# Side-chain swaps in a minibinder against disks large-associated protein 4-like

A phenylalanine sits in the middle of this site on disks large-associated protein 4-like from Macrobrachium, in a nonpolar patch bordered by lysines and aspartates.

Target: METRTKEIEQEKDGSLFLRIVEKEVTELRELINTAESDLGTFGDQVSEEVQGKVLAAIGKARLLSSQKIEQFRGLCQQNIDGPKGDEPAIIAADLAGFWDMVSIQVDNVRQLFKEVGDLKNKG

Starting 85-residue minibinder: NFRRFREELFRILRRFLKHWKRPPLSDLFFDLLEDLARDAGEDFDVDPGDADDQFDIARDIIERFQKSGNDDKDEVLEEIKRRLQ

Computed backbone of the complex, before any changes:
Amino acid sequence: METRTKEIEQEKDGSLFLRIVEKEVTELRELINTAESDLGTFGDQVSEEVQGKVLAAIGKARLLSSQKIEQFRGLCQQNIDGPKGDEPAIIAADLAGFWDMVSIQVDNVRQLFKEVGDLKNKG
Amino acid sequence: NFRRFREELFRILRRFLKHWKRPPLSDLFFDLLEDLARDAGEDFDVDPGDADDQFDIARDIIERFQKSGNDDKDEVLEEIKRRLQ
Repeated sequence: METRTKEIEQEKDGSLFLRIVEKEVTELRELINTAESDLGTFGDQVSEEVQGKVLAAIGKARLLSSQKIEQFRGLCQQNIDGPKGDEPAIIAADLAGFWDMVSIQVDNVRQLFKEVGDLKNKG
Repeated sequence: NFRRFREELFRILRRFLKHWKRPPLSDLFFDLLEDLARDAGEDFDVDPGDADDQFDIARDIIERFQKSGNDDKDEVLEEIKRRLQ
């Protein structure tokens, strides 16, 4: 839709995406904390397979937060600061596209935590 | 599960190409696309080498269209579909 595209371009706002990122990071940290607490409480009471899936979910969430989300923060800051020298400008459409793609990973990680939560309930 | 991997790969590629108005500004976009393809391969129990091969083909096609100045997203997707058959 032409209108939706123009609206995004007019909102060229790394600050907005930084706020979105902080909310997502907070939610991921809460998922990690819950999973780590669960491992501490019942880690030796569940199968090695379940324990491995919980650790994998935690690891993926940490990598997502430390790599892709950190990269995105850098892009948001480049949008806020403007181009330096001959560097191409980072525009709102670039941020929207990158975040849309990162959101795939965020959703996948949330699904992993949901699946390990179901396994705890003998799912 | 290779069929499910291909479906996810095309979902990812379609989303990538929605935002593709000009060449990606950095290797960060292709690195992210590669990571997403690898994640999909893991999710659907596809051999990592096969997932990498599928991504490499898609990346090659995207880069060729960029170099030729052809920015038709539907043509890029159709070429990728044809090559991944």

Nothing here is measured: the structures are predictions, and every binding outcome is inferred from them. All swaps are in the binder, and each mutant is compared with the parent, meaning the best design so far.

## L28->F, L36->Y and D39->Y

On binder helix 2, L28 grazes target Q71, L75 and F98, L36 rests against M101, I104 and Q105, and D39 hydrogen-bonds to Q105. Predicted affinity is much lower, so the parent stays.

F28 meets target L75 and F98, Y36 adds hydrogen bonds to the M101 and Q105 backbone, and Y39 merely leans on Q105. Extra bulk or the lost charge may outweigh these contacts.

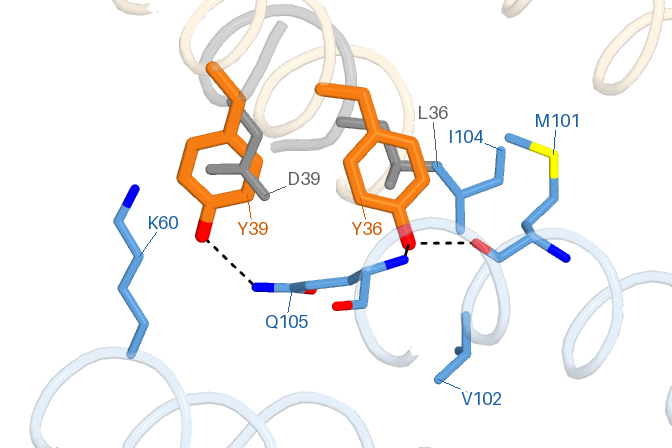
L36->Y and D39->Y near target K60, M101 and Q105, with old side chains gray, new ones orange and target residues blue. The close-ups each come from a single predicted structure, whose polar contacts are dashed; the description keeps to bonds found in a majority of the models.

## D31->S and L32->V

In helix 2, D31 has no steady partner, while L32 touches target K68, F98, M101 and V102. This mutant is a better predicted binder and becomes the parent.

S31 hydrogen-bonds to target K68, and V32 keeps leucine's partners. Binder D39 switches from target Q105 to a salt bridge with K60, while binder D35 picks up Q105. The helix may seat better with smaller side chains, though neither swap is tested alone.

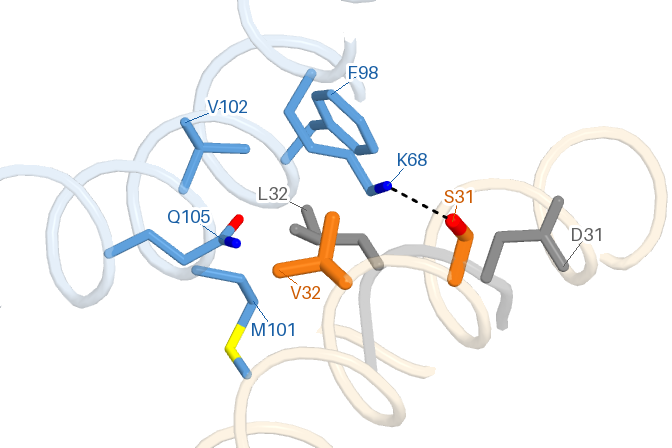
D31->S and L32->V beside target K68, F98, M101 and V102.

## D35->E

D35, on helix 2, forms a salt bridge with target K68 and a hydrogen bond with Q105. Predicted affinity is about the same, and the parent is kept.

Glutamate preserves both bonds and also lies against K68, suggesting that either acid can reach.

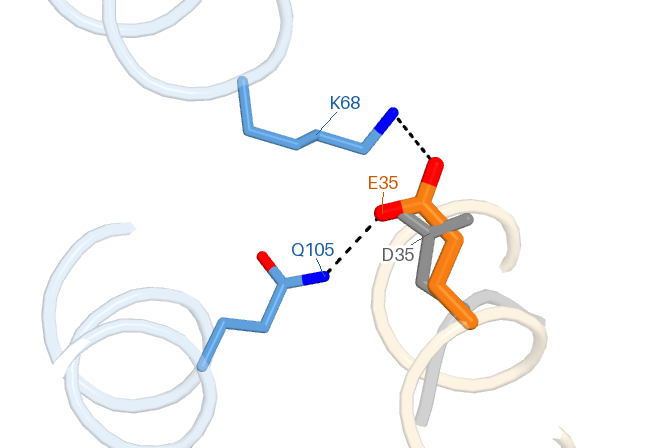
D35->E with target K68 and Q105.

## D35->W

The same aspartate, linking target K68 and Q105, becomes aromatic. The swap is expected to reduce affinity sharply and is dropped.

Tryptophan contacts target L64, K68 and Q105 but makes neither polar bond. Added surface apparently cannot replace that pairing.

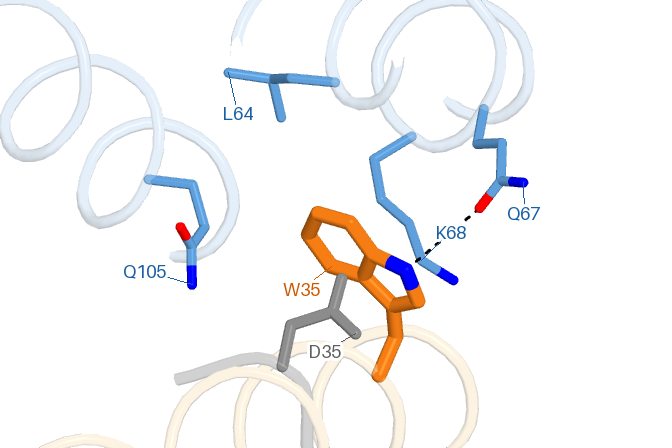
D35->W among target L64, Q67, K68 and Q105.

## S31->W and V32->K

S31 hydrogen-bonds to target K68, and V32 nestles among K68, F98, M101 and V102. The result is a far poorer predicted binder, so the parent stands.

The mutant cannot be placed reliably, leaving no contacts to interpret. Plausibly, lysine is costly to bury beside another lysine, or tryptophan crowds the interface.

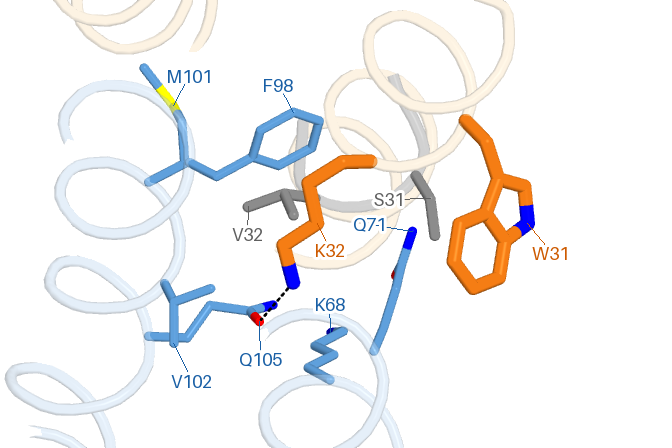
S31->W and V32->K with target K68, Q71, F98 and M101.

## R15->M

From helix 1, R15 pairs with target D100 and touches I104. Predicted affinity is far lower, and arginine stays.

Methionine lies against target D100 and M101, the binder shifts, and its F16 loses target M101. The missing salt bridge probably helps hold this helix in position.

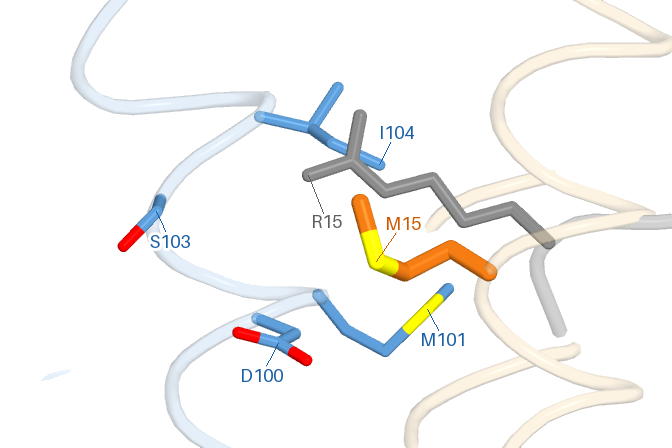
R15->M near target D100, M101 and I104.

## P24->V, L25->M and D35->E

Early in helix 2, P24 touches target P88, and L25 touches L75, I90 and D94. Further along, D35 bonds to target K68 and Q105. Together the swaps are expected to enhance affinity, and all three carry forward.

V24 retains target P88, M25 contacts D94 and F98, and E35 keeps both bonds. Since D35->E alone is neutral, the gain likely involves the other swaps, perhaps through flexible methionine reaching the aromatic ring.

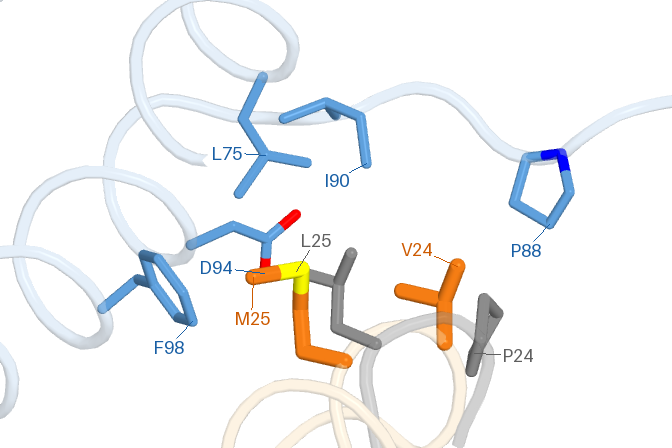
P24->V and L25->M with target L75, P88, D94 and F98.

## E35->V and D39->R

E35 engages target K68 and Q105, while D39 forms a salt bridge with K60. This is a much poorer predicted binder and is discarded.

No trustworthy binding arrangement emerges. A reasonable guess is that removing both acids and adding a positive charge spoils the match to the target's lysines.

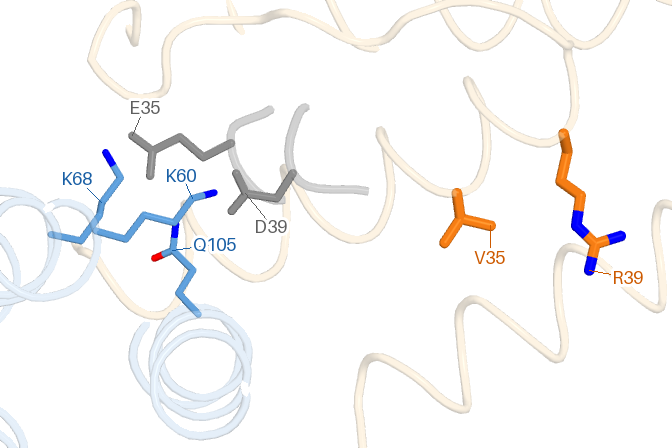
E35->V and D39->R laid onto the parent's pose, near target K60, K68 and Q105.

## R22->K, V24->L and L28->V

Loop residue R22 hydrogen-bonds to the target's A89 backbone, touches I91 and pairs with D94. V24 contacts target P88, and L28 contacts L75 and F98. Predicted affinity ends up much lower, so none is kept.

In a shifted pose, K22 meets only target A93, L24 meets D94 and F98, and V28 retains F98. Lysine may be unable to reproduce arginine's branched bonding, but the other swaps could share the blame.

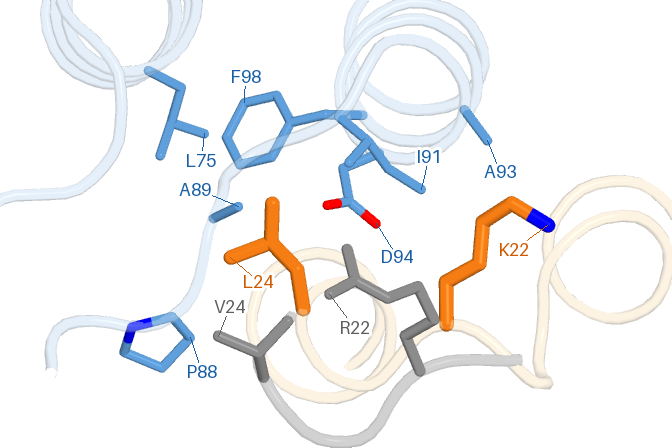
R22->K and V24->L around target P88, A89, A93, D94 and F98.

## E35->K

This swap reverses the charge of the glutamate bonded to target K68 and Q105. It is expected to reduce affinity greatly, and E35 remains.

Lysine only brushes Q105. The salt bridge is gone, and repulsion from K68 probably adds to the cost.

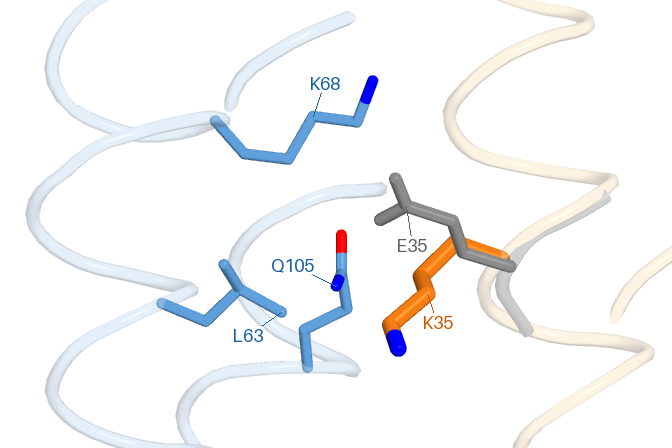
E35->K near target L63, K68 and Q105.

## F29->L

F29, in helix 2, covers target G97 and F98. Predicted affinity is essentially unchanged, and the parent stays.

Leucine makes just a glancing contact with target M101. The contacts don't explain why losing the ring costs so little.

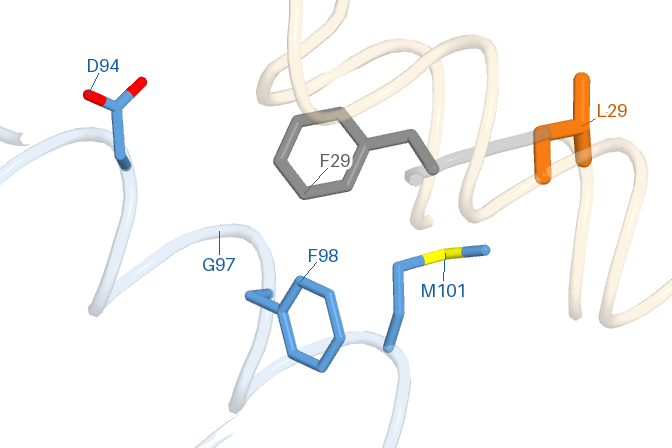
F29->L facing target D94, G97, F98 and M101.

## W20->V

W20 sits in the loop after helix 1, without a steady target contact. Predicted affinity is higher, making this mutant the parent.

Valine has no steady partner either, although binder F29 gains target M101. An indirect effect on loop shape is possible, but the contacts leave the cause open.

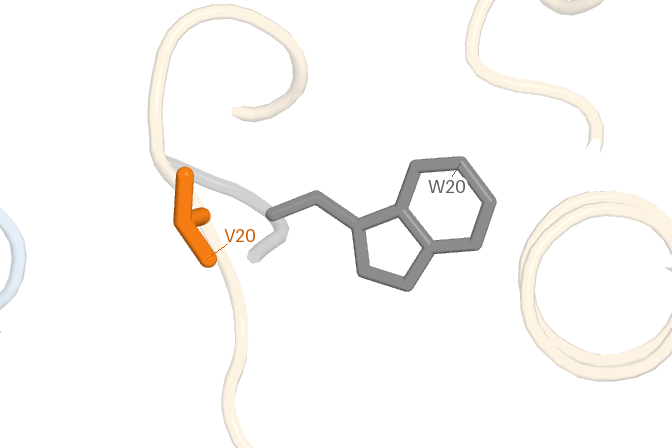
W20->V, with no target residue close enough to draw.

## F29->I and E42->D

F29 now contacts target G97, F98 and M101, and E42, further down helix 2, pairs with K60. The mutant is a far poorer predicted binder and is set aside.

I29 skims target M101, and D42 loses the salt bridge. Leucine's earlier tolerance at 29 casts suspicion on the shortened acid, but isoleucine branches differently and the parent has changed, so either could matter.

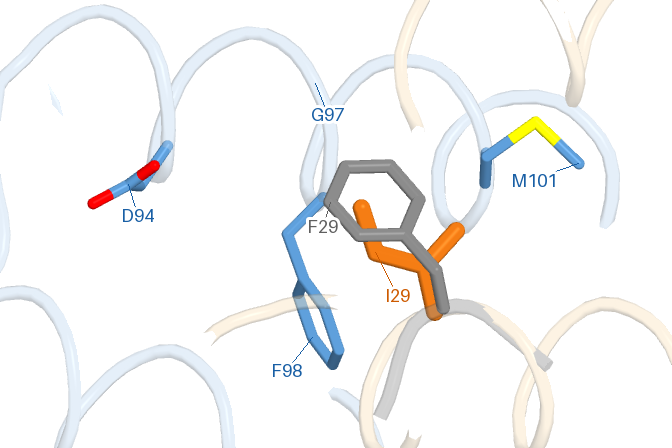
F29->I beside target G97, F98 and M101.

## D39->N

D39, the other partner of target K60, becomes a neutral amide of similar size. Much lower predicted affinity follows, and aspartate is retained.

N39 has no lasting contact, the binder moves, and its H19 loses target D100 and M101. With shape nearly conserved, charge is the likely requirement.

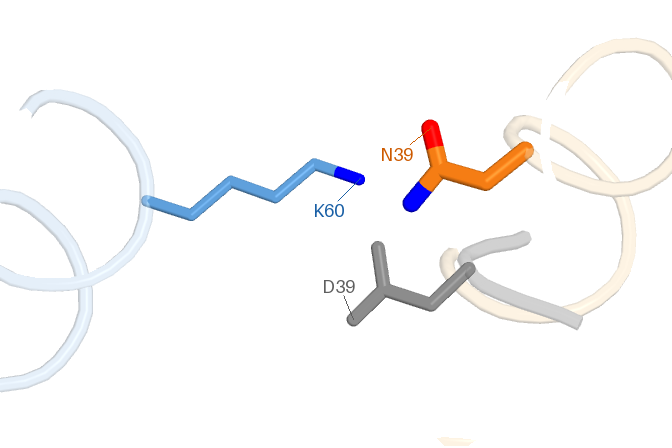
D39->N with target K60.

## L28->N

L28 lies against target L75 and F98. The mutant is a comparable predicted binder and does not replace the parent.

Asparagine keeps both contacts and hydrogen-bonds to target Q71, as does binder S31. These bonds may offset the loss of hydrophobic character.

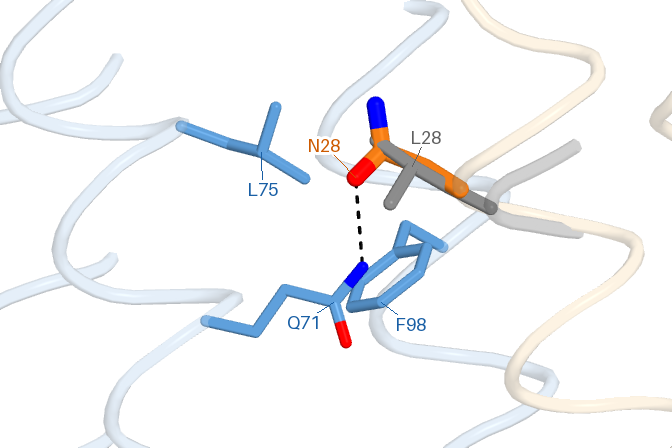
L28->N near target Q71, L75 and F98.

## L77->A

L77, in helix 4, makes no consistent target contact. Predicted affinity hardly moves, and the parent is kept.

Alanine likewise has no partner, which fits a position outside the interface.

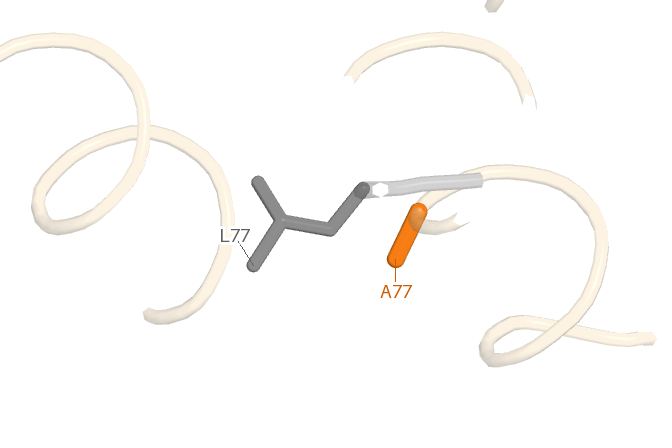
L77->A, with no target residue within drawing range.

## What this target wants

The best design carries W20->V, P24->V, L25->M, D31->S, L32->V and D35->E. It is a far better predicted binder than the start, with a confidently modelled interface.

Final sequence: NFRRFREELFRILRRFLKHVKRPVMSDLFFSVLEELARDAGEDFDVDPGDADDQFDIARDIIERFQKSGNDDKDEVLEEIKRRLQ

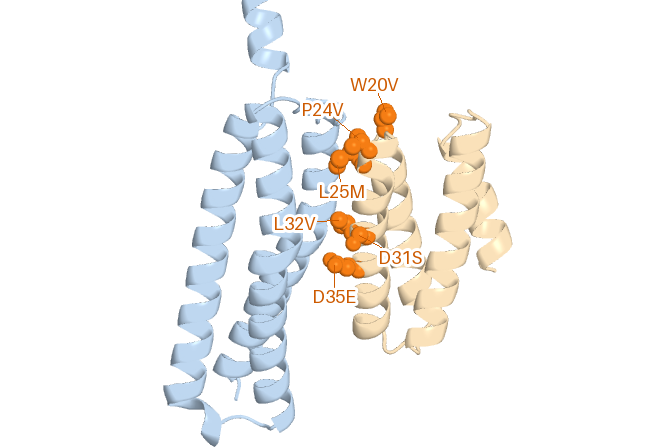
The final complex, with the target pale blue, the binder pale orange and side chains that differ from the start as orange spheres.

Most clearly, the predictions favor complementary charges around the nonpolar patch. Single swaps support an acid of either length at binder position 35 for target K68, aspartate at 39 for K60, and arginine at 15 for D100. Combined swaps suggest, less firmly, keeping R22 for target D94 and E42 for K60.

Over target F98 and M101, they favor moderately sized nonpolar side chains such as M25 and V32, in company with V24 against the target's loop and S31 bonding to K68. Binder F16, H19 and L36 also line the interface but are never tested alone. There is some freedom too: 28 accepts asparagine, 29 accepts leucine, and loop position 20 prefers valine to tryptophan despite having no steady contact.

The predictions argue against neutralizing or reversing the paired charges, and against loading helix 2 with extra aromatics, even when those make new contacts.